# Editing a minibinder against a lipoate protein ligase domain

The starting design was an 83-residue minibinder that lay along a strand and an adjoining loop of its target, a lipoate protein ligase C-terminal domain-containing protein from Pseudoramibacter alactolyticus. All structures and binding outcomes here were computed, not measured.

Target sequence: MGPFKKFLGGNGFTRSEPTVEELAGIARLKKEKYDRWEWNFGKSPKFEFQQKKYWDGGILEVRLNVENGFLKDLHFYGDFLSTKPVSEVSAQLIGIPYKRQACEARFEPLDIPAYFGTISKKEILQTMFE

Starting binder: DPFARPRRLYLAQRNPDDLPPDSPVRLEVEQRSPDRVRGTLVYTDRRGRTRRRPVPTLARLFSEKTPFRLERGADGGIYLDLV

Binder Y10, A12 and Q13 made backbone hydrogen bonds with target S82, F80 and G78, respectively. Binder L11 and L61 rested against target L81, while binder N15 and D17 made polar contacts with target R63. Each mutant was built from, and compared with, the best design so far, called the current lead.

## The loop after the binder's first strand

The first mutant carried N15->Q, at a loop residue that hydrogen-bonded to target E61 and R63 and touched Y77. Predicted affinity went down. Q15 held no lasting contact, and binder R14 ended up near the like charge of target R63. The extra methylene may have put the amide out of register with its partners.

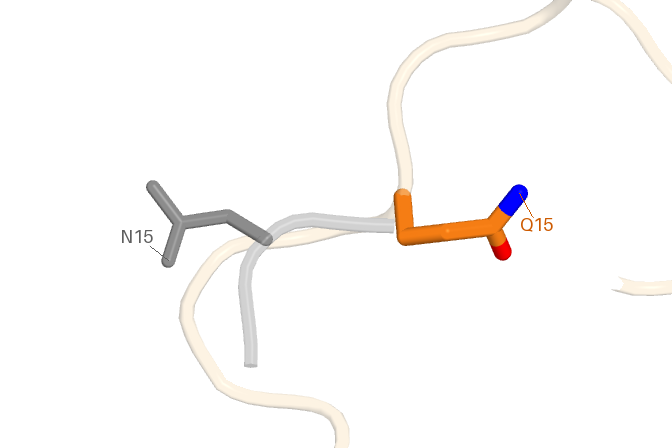
N15->Q, with the old binder laid onto the new pose and no target residue near enough to draw; close-ups show old side chains in gray, new ones in orange and target residues in blue. Here and below, any dashes link polar atoms that lie close in one sampled model; the discussion ignores those that don't recur across predictions.

The next mutant combined A12->V, R14->Q and L61->M. Binder A12 had lain against target G78, D79 and F80, R14 had hydrogen-bonded to the G78 backbone, and L61 had touched L81. The models suggested that these edits may render the binder less potent. No reliable pose emerged. A branched valine might have crowded the backbone pairing, but no edit could be singled out.

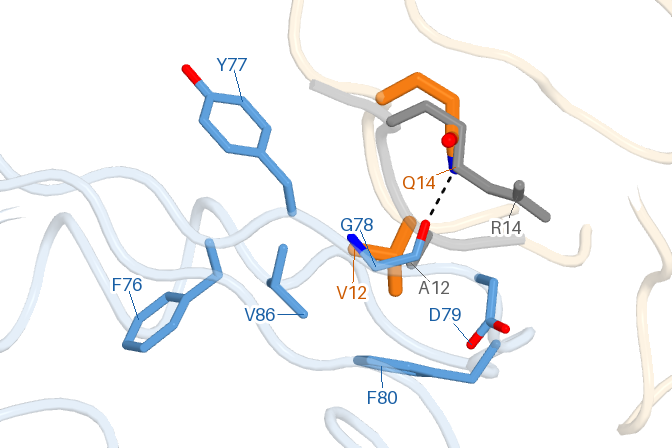
A12->V and R14->Q, with target F76 through F80 and V86.

## The fifth strand and neighbouring positions

N15->F replaced the same polar loop residue, alongside P56->I and L58->P in the fifth strand, where the old residues only grazed target D79 and L81, respectively. Benchmarked against the current lead, this mutant ranked far higher for predicted binding, and all three edits were carried forward.

The pose shifted. Binder I56 lay against target G57, D79 and F80 and formed backbone hydrogen bonds with D79 and L81. Binder P58 met target G117 and T118, and A12 switched its backbone partner from target F80 to G78. F15 made no lasting contact. Proline lacks a backbone NH, so replacing it at position 56 plausibly allowed fuller pairing with the target, although that edit was not tested alone.

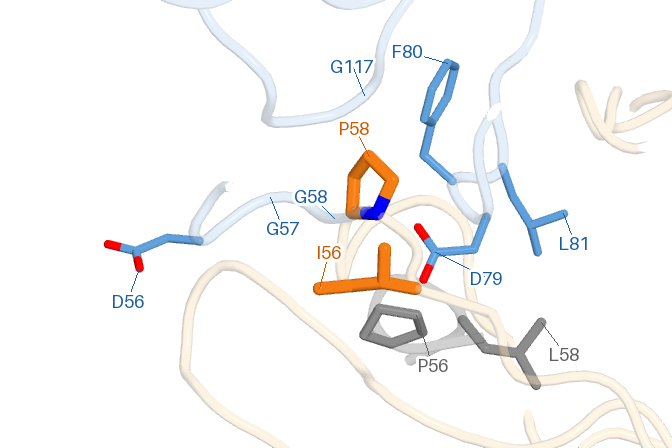
P56->I and L58->P, with target D56 through G58, D79 through L81 and G117.

A12->L, D35->E and I56->N came next. Binder A12 now touched target Y77 and F80, loop residue D35 skimmed T118, and I56 held the contacts just described. Together, the edits were predicted to be highly detrimental to binding. The complex could not be modelled with confidence. Added bulk at 12 or polarity at 56 could each have disturbed a closely fitted site.

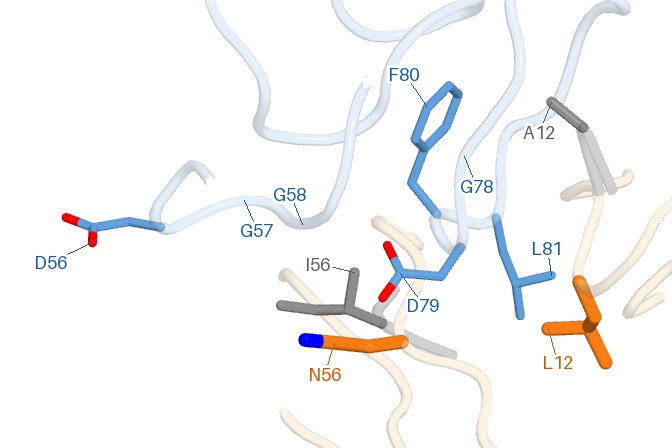
I56->N and A12->L laid onto the earlier pose, with target D56 through G58 and G78 through L81.

R8->H altered a first-strand residue that only brushed target S82 and T83. Its computed effect on binding was a reduction. Histidine brushed the same residues, so the contacts did not explain the loss.

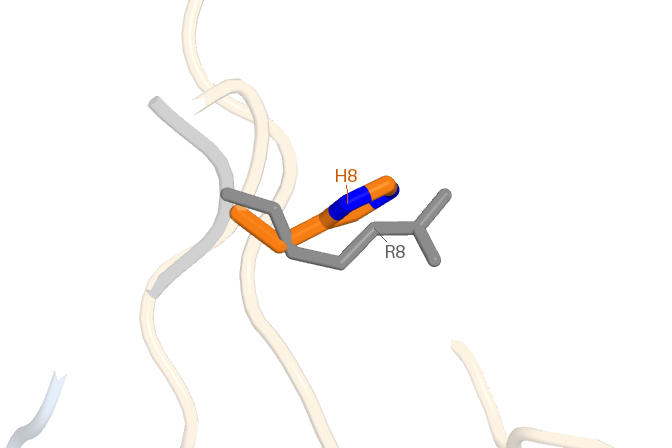
R8->H, with no target residue near enough to draw.

I56->K put a charged side chain where isoleucine had met target G57, D79 and F80. Predicted affinity fell. Lysine kept both backbone hydrogen bonds and touched target G57 and G58, but lost the packing against D79 and F80. This suggested that the compact, branched side chain contributed something beyond the backbone pairing.

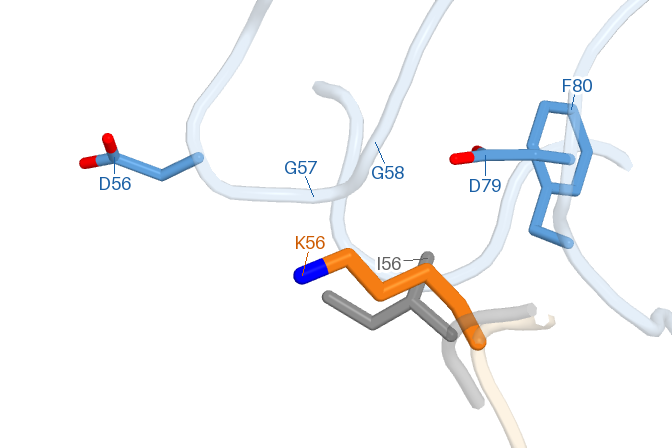
I56->K, with target D56 through G58, D79 and F80.

Another mutant joined R14->Y, R36->E and L61->A. Binder R14 had rested on target Y77 and L61 on T83, while R36, in the fourth strand, had touched D56 and G57 and hydrogen-bonded to T118. Modelling indicated that this set may leave the binder far less potent. It gave no dependable pose. Glutamate beside target D56 could have been repelled, though the other edits might also have mattered.

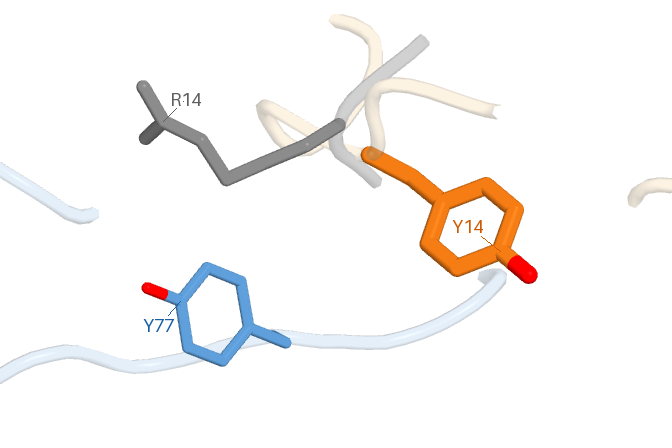
R14->Y laid onto the earlier pose, with target Y77.

L9->V, V55->G and I56->A each shrank a strand residue. Binder L9 had skimmed target L81 through T83, V55 had touched L81, and I56 had met G57, D79 and F80. Against the current lead, the mutant ranked far lower for predicted binding. Its placement was uncertain. The edits removed nonpolar surface, and glycine may also have loosened the strand.

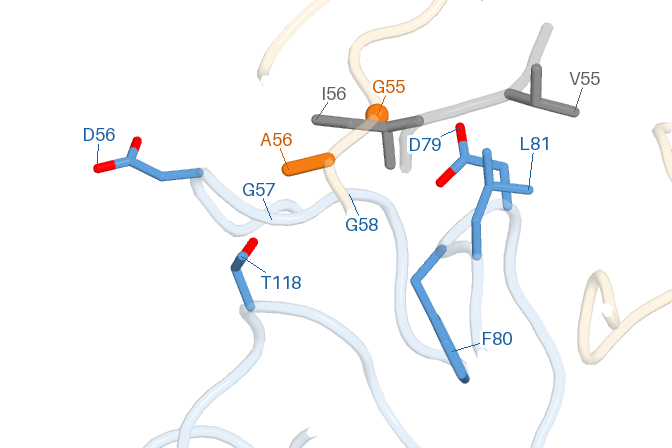
I56->A and V55->G, with target D56 through G58, D79 through L81 and T118.

## Around target D79 and L81

L11->I changed a first-strand leucine that lay against target L81. This edit was predicted to be strongly detrimental to binding, and no trustworthy pose remained. Isoleucine matches leucine in size but branches closer to the backbone, so shape probably mattered here as well as hydrophobicity.

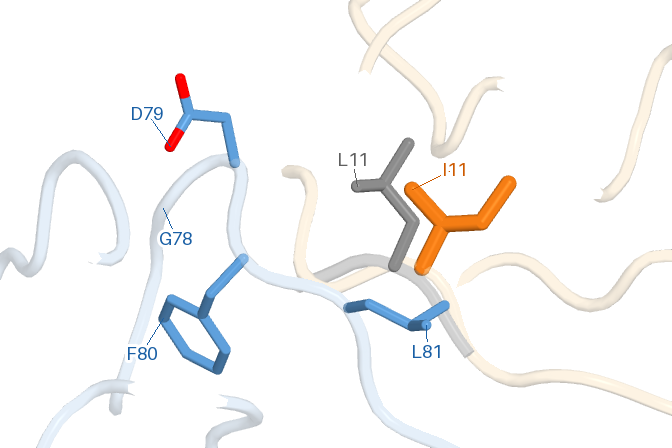
L11->I, with target G78 through L81.

L9->R, R36->L and R60->H were made together. Binder L9 had lightly touched target L81 through T83, R36 had contacted D56, G57 and T118, and loop residue R60 had no regular partner. The modelled effect on binding was a large reduction. The pose was unresolved. Leucine could not supply arginine's side-chain hydrogen bond, and a charge at 9 may have suited the nonpolar surroundings of target L81 poorly.

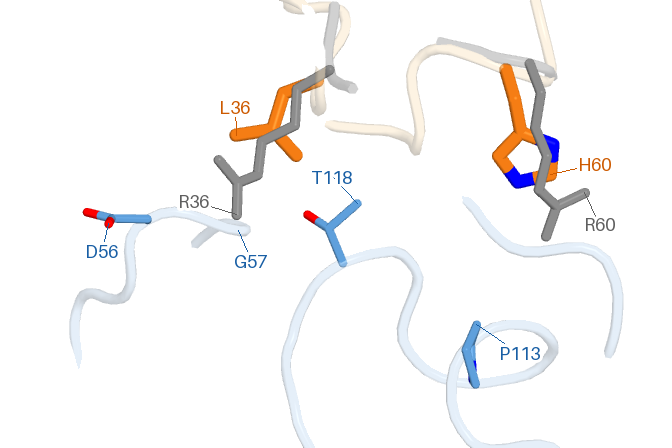
R36->L and R60->H laid onto the earlier pose, with target D56, G57, P113 and T118.

Q13->Y and L80->Q replaced a loop residue touching target D79 and a seventh-strand residue touching target L81. Predicted affinity dropped sharply. The pose moved, Y13 made a backbone hydrogen bond with target G78, and Q80 had no stable contact. Losing a nonpolar neighbour of target L81 was one possible cause.

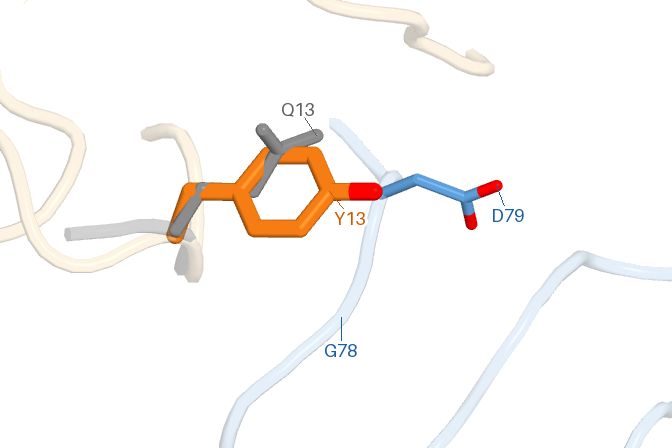
Q13->Y, with target G78 and D79.

Q13->L changed that same neighbour of target D79 on its own. The prediction was that it may make the binder less potent. Leucine gave up the D79 contact and made a backbone hydrogen bond with target G78, an exchange that did not clearly account for the result.

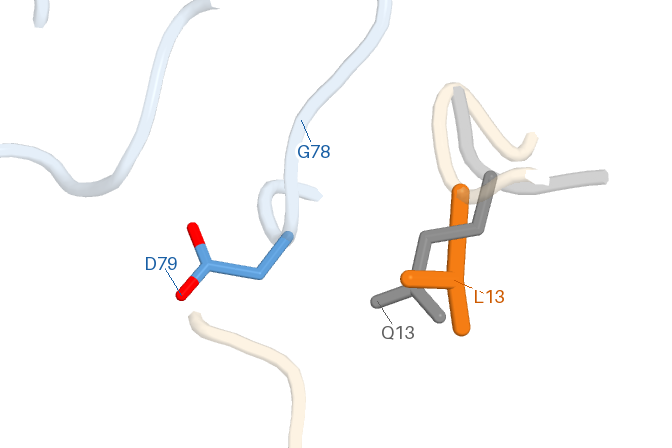
Q13->L, with target G78 and D79.

Q13->W and V55->F placed aromatic rings at the binder positions touching target D79 and L81, respectively. This mutant ranked above the current lead for predicted binding, and both edits were kept. W13 only grazed target Y77 and G78, while F55 still met L81. Elsewhere, binder R14 gained a salt bridge with target E61, R38 a hydrogen bond to the D56 backbone, and P54 a contact with D79. The benefit may have come from fuller coverage of target L81 or from these indirect adjustments; neither edit was isolated.

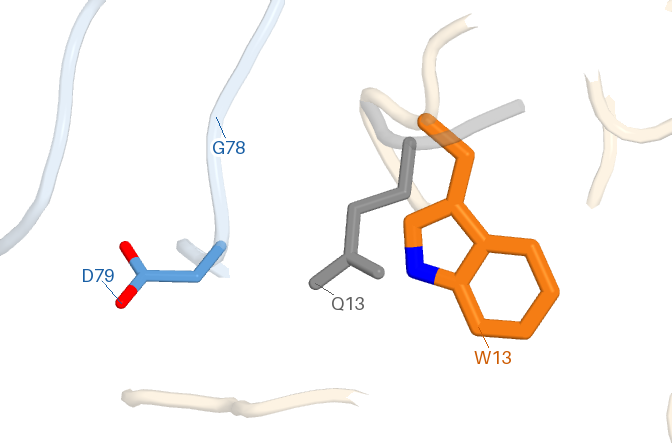
Q13->W, with target G78 and D79.

## The rim and the nonpolar centre

R8->H, R14->K and F15->S formed the next mutant. Binder R8 had brushed target S82 and T83, R14 had lain against E61, R63 and Y77, and F15 had no consistent partner. The combination was predicted to be about neutral for binding, and the current lead stayed. Lysine preserved both the E61 salt bridge and the proximity to positive R63, while H8 and S15 engaged the target as little as their predecessors. Since R8->H alone had been unfavourable in an earlier design, opposing effects might have cancelled.

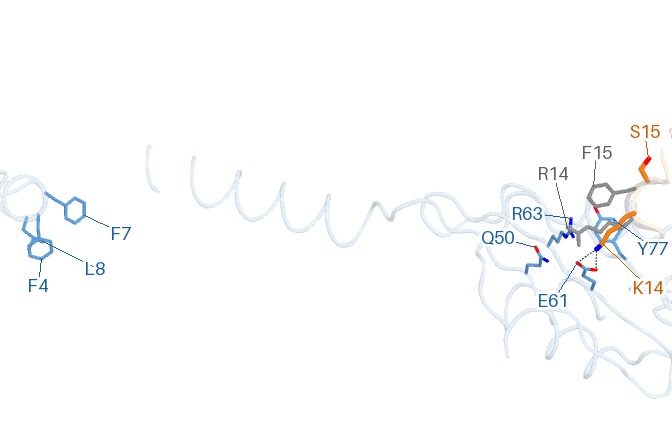
R14->K and F15->S, with target residues including E61, R63 and Y77.

I56->M and L80->M introduced methionines where binder I56 touched target G57, G58, D79 and F80, and binder L80 touched target L81. The computed effect was a large reduction in binding. M80 still reached L81, and binder R36 gained a hydrogen bond to the target D56 backbone. M56 kept its backbone hydrogen bonds but packed only against G57. As with lysine, an unbranched chain seemed to fill this site poorly, though M80 may have contributed.

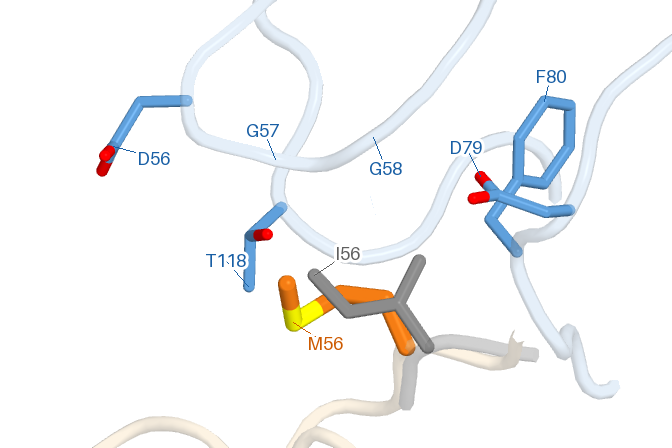
I56->M, with target D56 through G58, D79, F80 and T118.

R51->K changed a fifth-strand residue with no regular target contact, and L80->N changed the leucine beside target L81. Predicted affinity declined. Neither new residue held a contact. Binder D75 gained a hydrogen bond to target S87, while binder P6 lost touch with T83. Reduced nonpolar cover for target L81 was again a plausible cause.

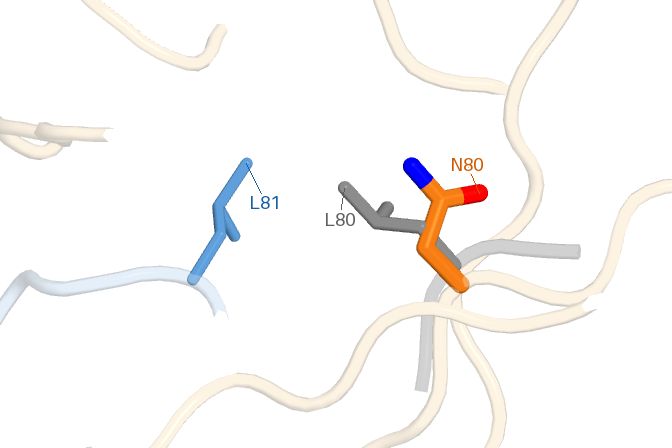
L80->N, with target L81.

P34->D altered a binder loop residue that had no lasting contact with the target. The models suggested that it may render the binder more potent, and it was retained. Aspartate made no lasting contact either, leaving the gain unexplained by the interface.

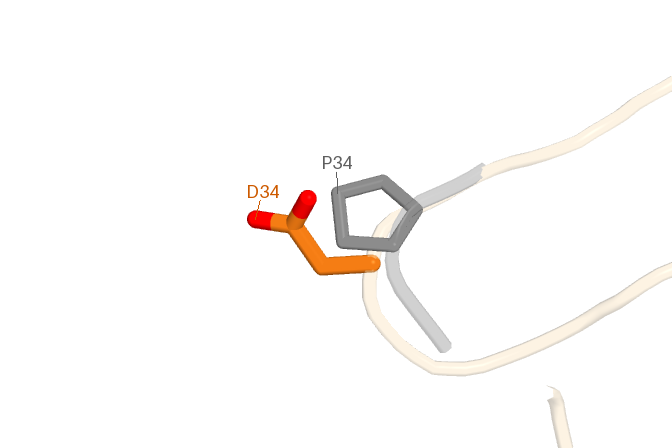
P34->D, with no target residue near enough to draw.

## The assembled interface

The best design overall carried Q13->W, N15->F, P34->D, V55->F, P56->I and L58->P. It ranked far above the start for predicted binding, with a confidently modelled interface.

Final binder: DPFARPRRLYLAWRFPDDLPPDSPVRLEVEQRSDDRVRGTLVYTDRRGRTRRRPFITPARLFSEKTPFRLERGADGGIYLDLV

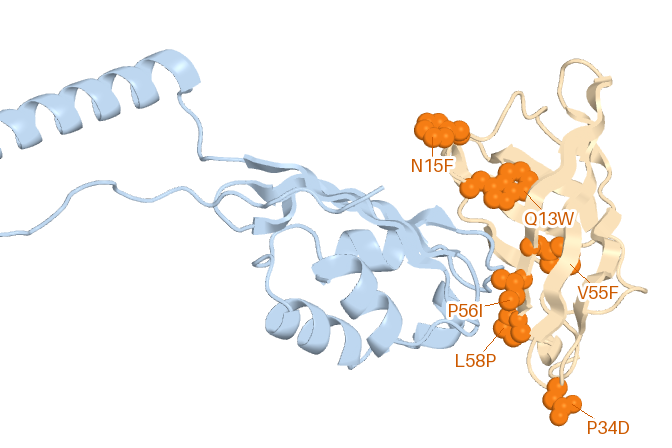
The final complex, with the target in pale blue, the binder in pale orange and side chains that differ from the start as orange spheres.

The predictions favoured a binder that paired backbone to backbone with this target, through binder positions 10, 12 and 56 to target S82, G78, and D79 with L81, respectively. Isoleucine fitted best among the residues tried at 56. Around target L81, they favoured a largely nonpolar cluster of binder L9, L11, F55, T57 and L80, with leucine preferred to isoleucine at 11. At the edges, the preferred design placed binder Y10 along target T83 through P85, P58 against G117 and T118, R36 and R38 near D56, and a positive side chain at 14 beside E61.

The clearest edits to avoid, by these predictions, were isoleucine at 11 and lysine at 56, with leucine at 13 and histidine at 8 also unfavourable alone. Larger residues at 12, polar residues at 80, loss of arginine at 36 and shrinking of 55 and 56 were disfavoured too, but only in combination with other edits.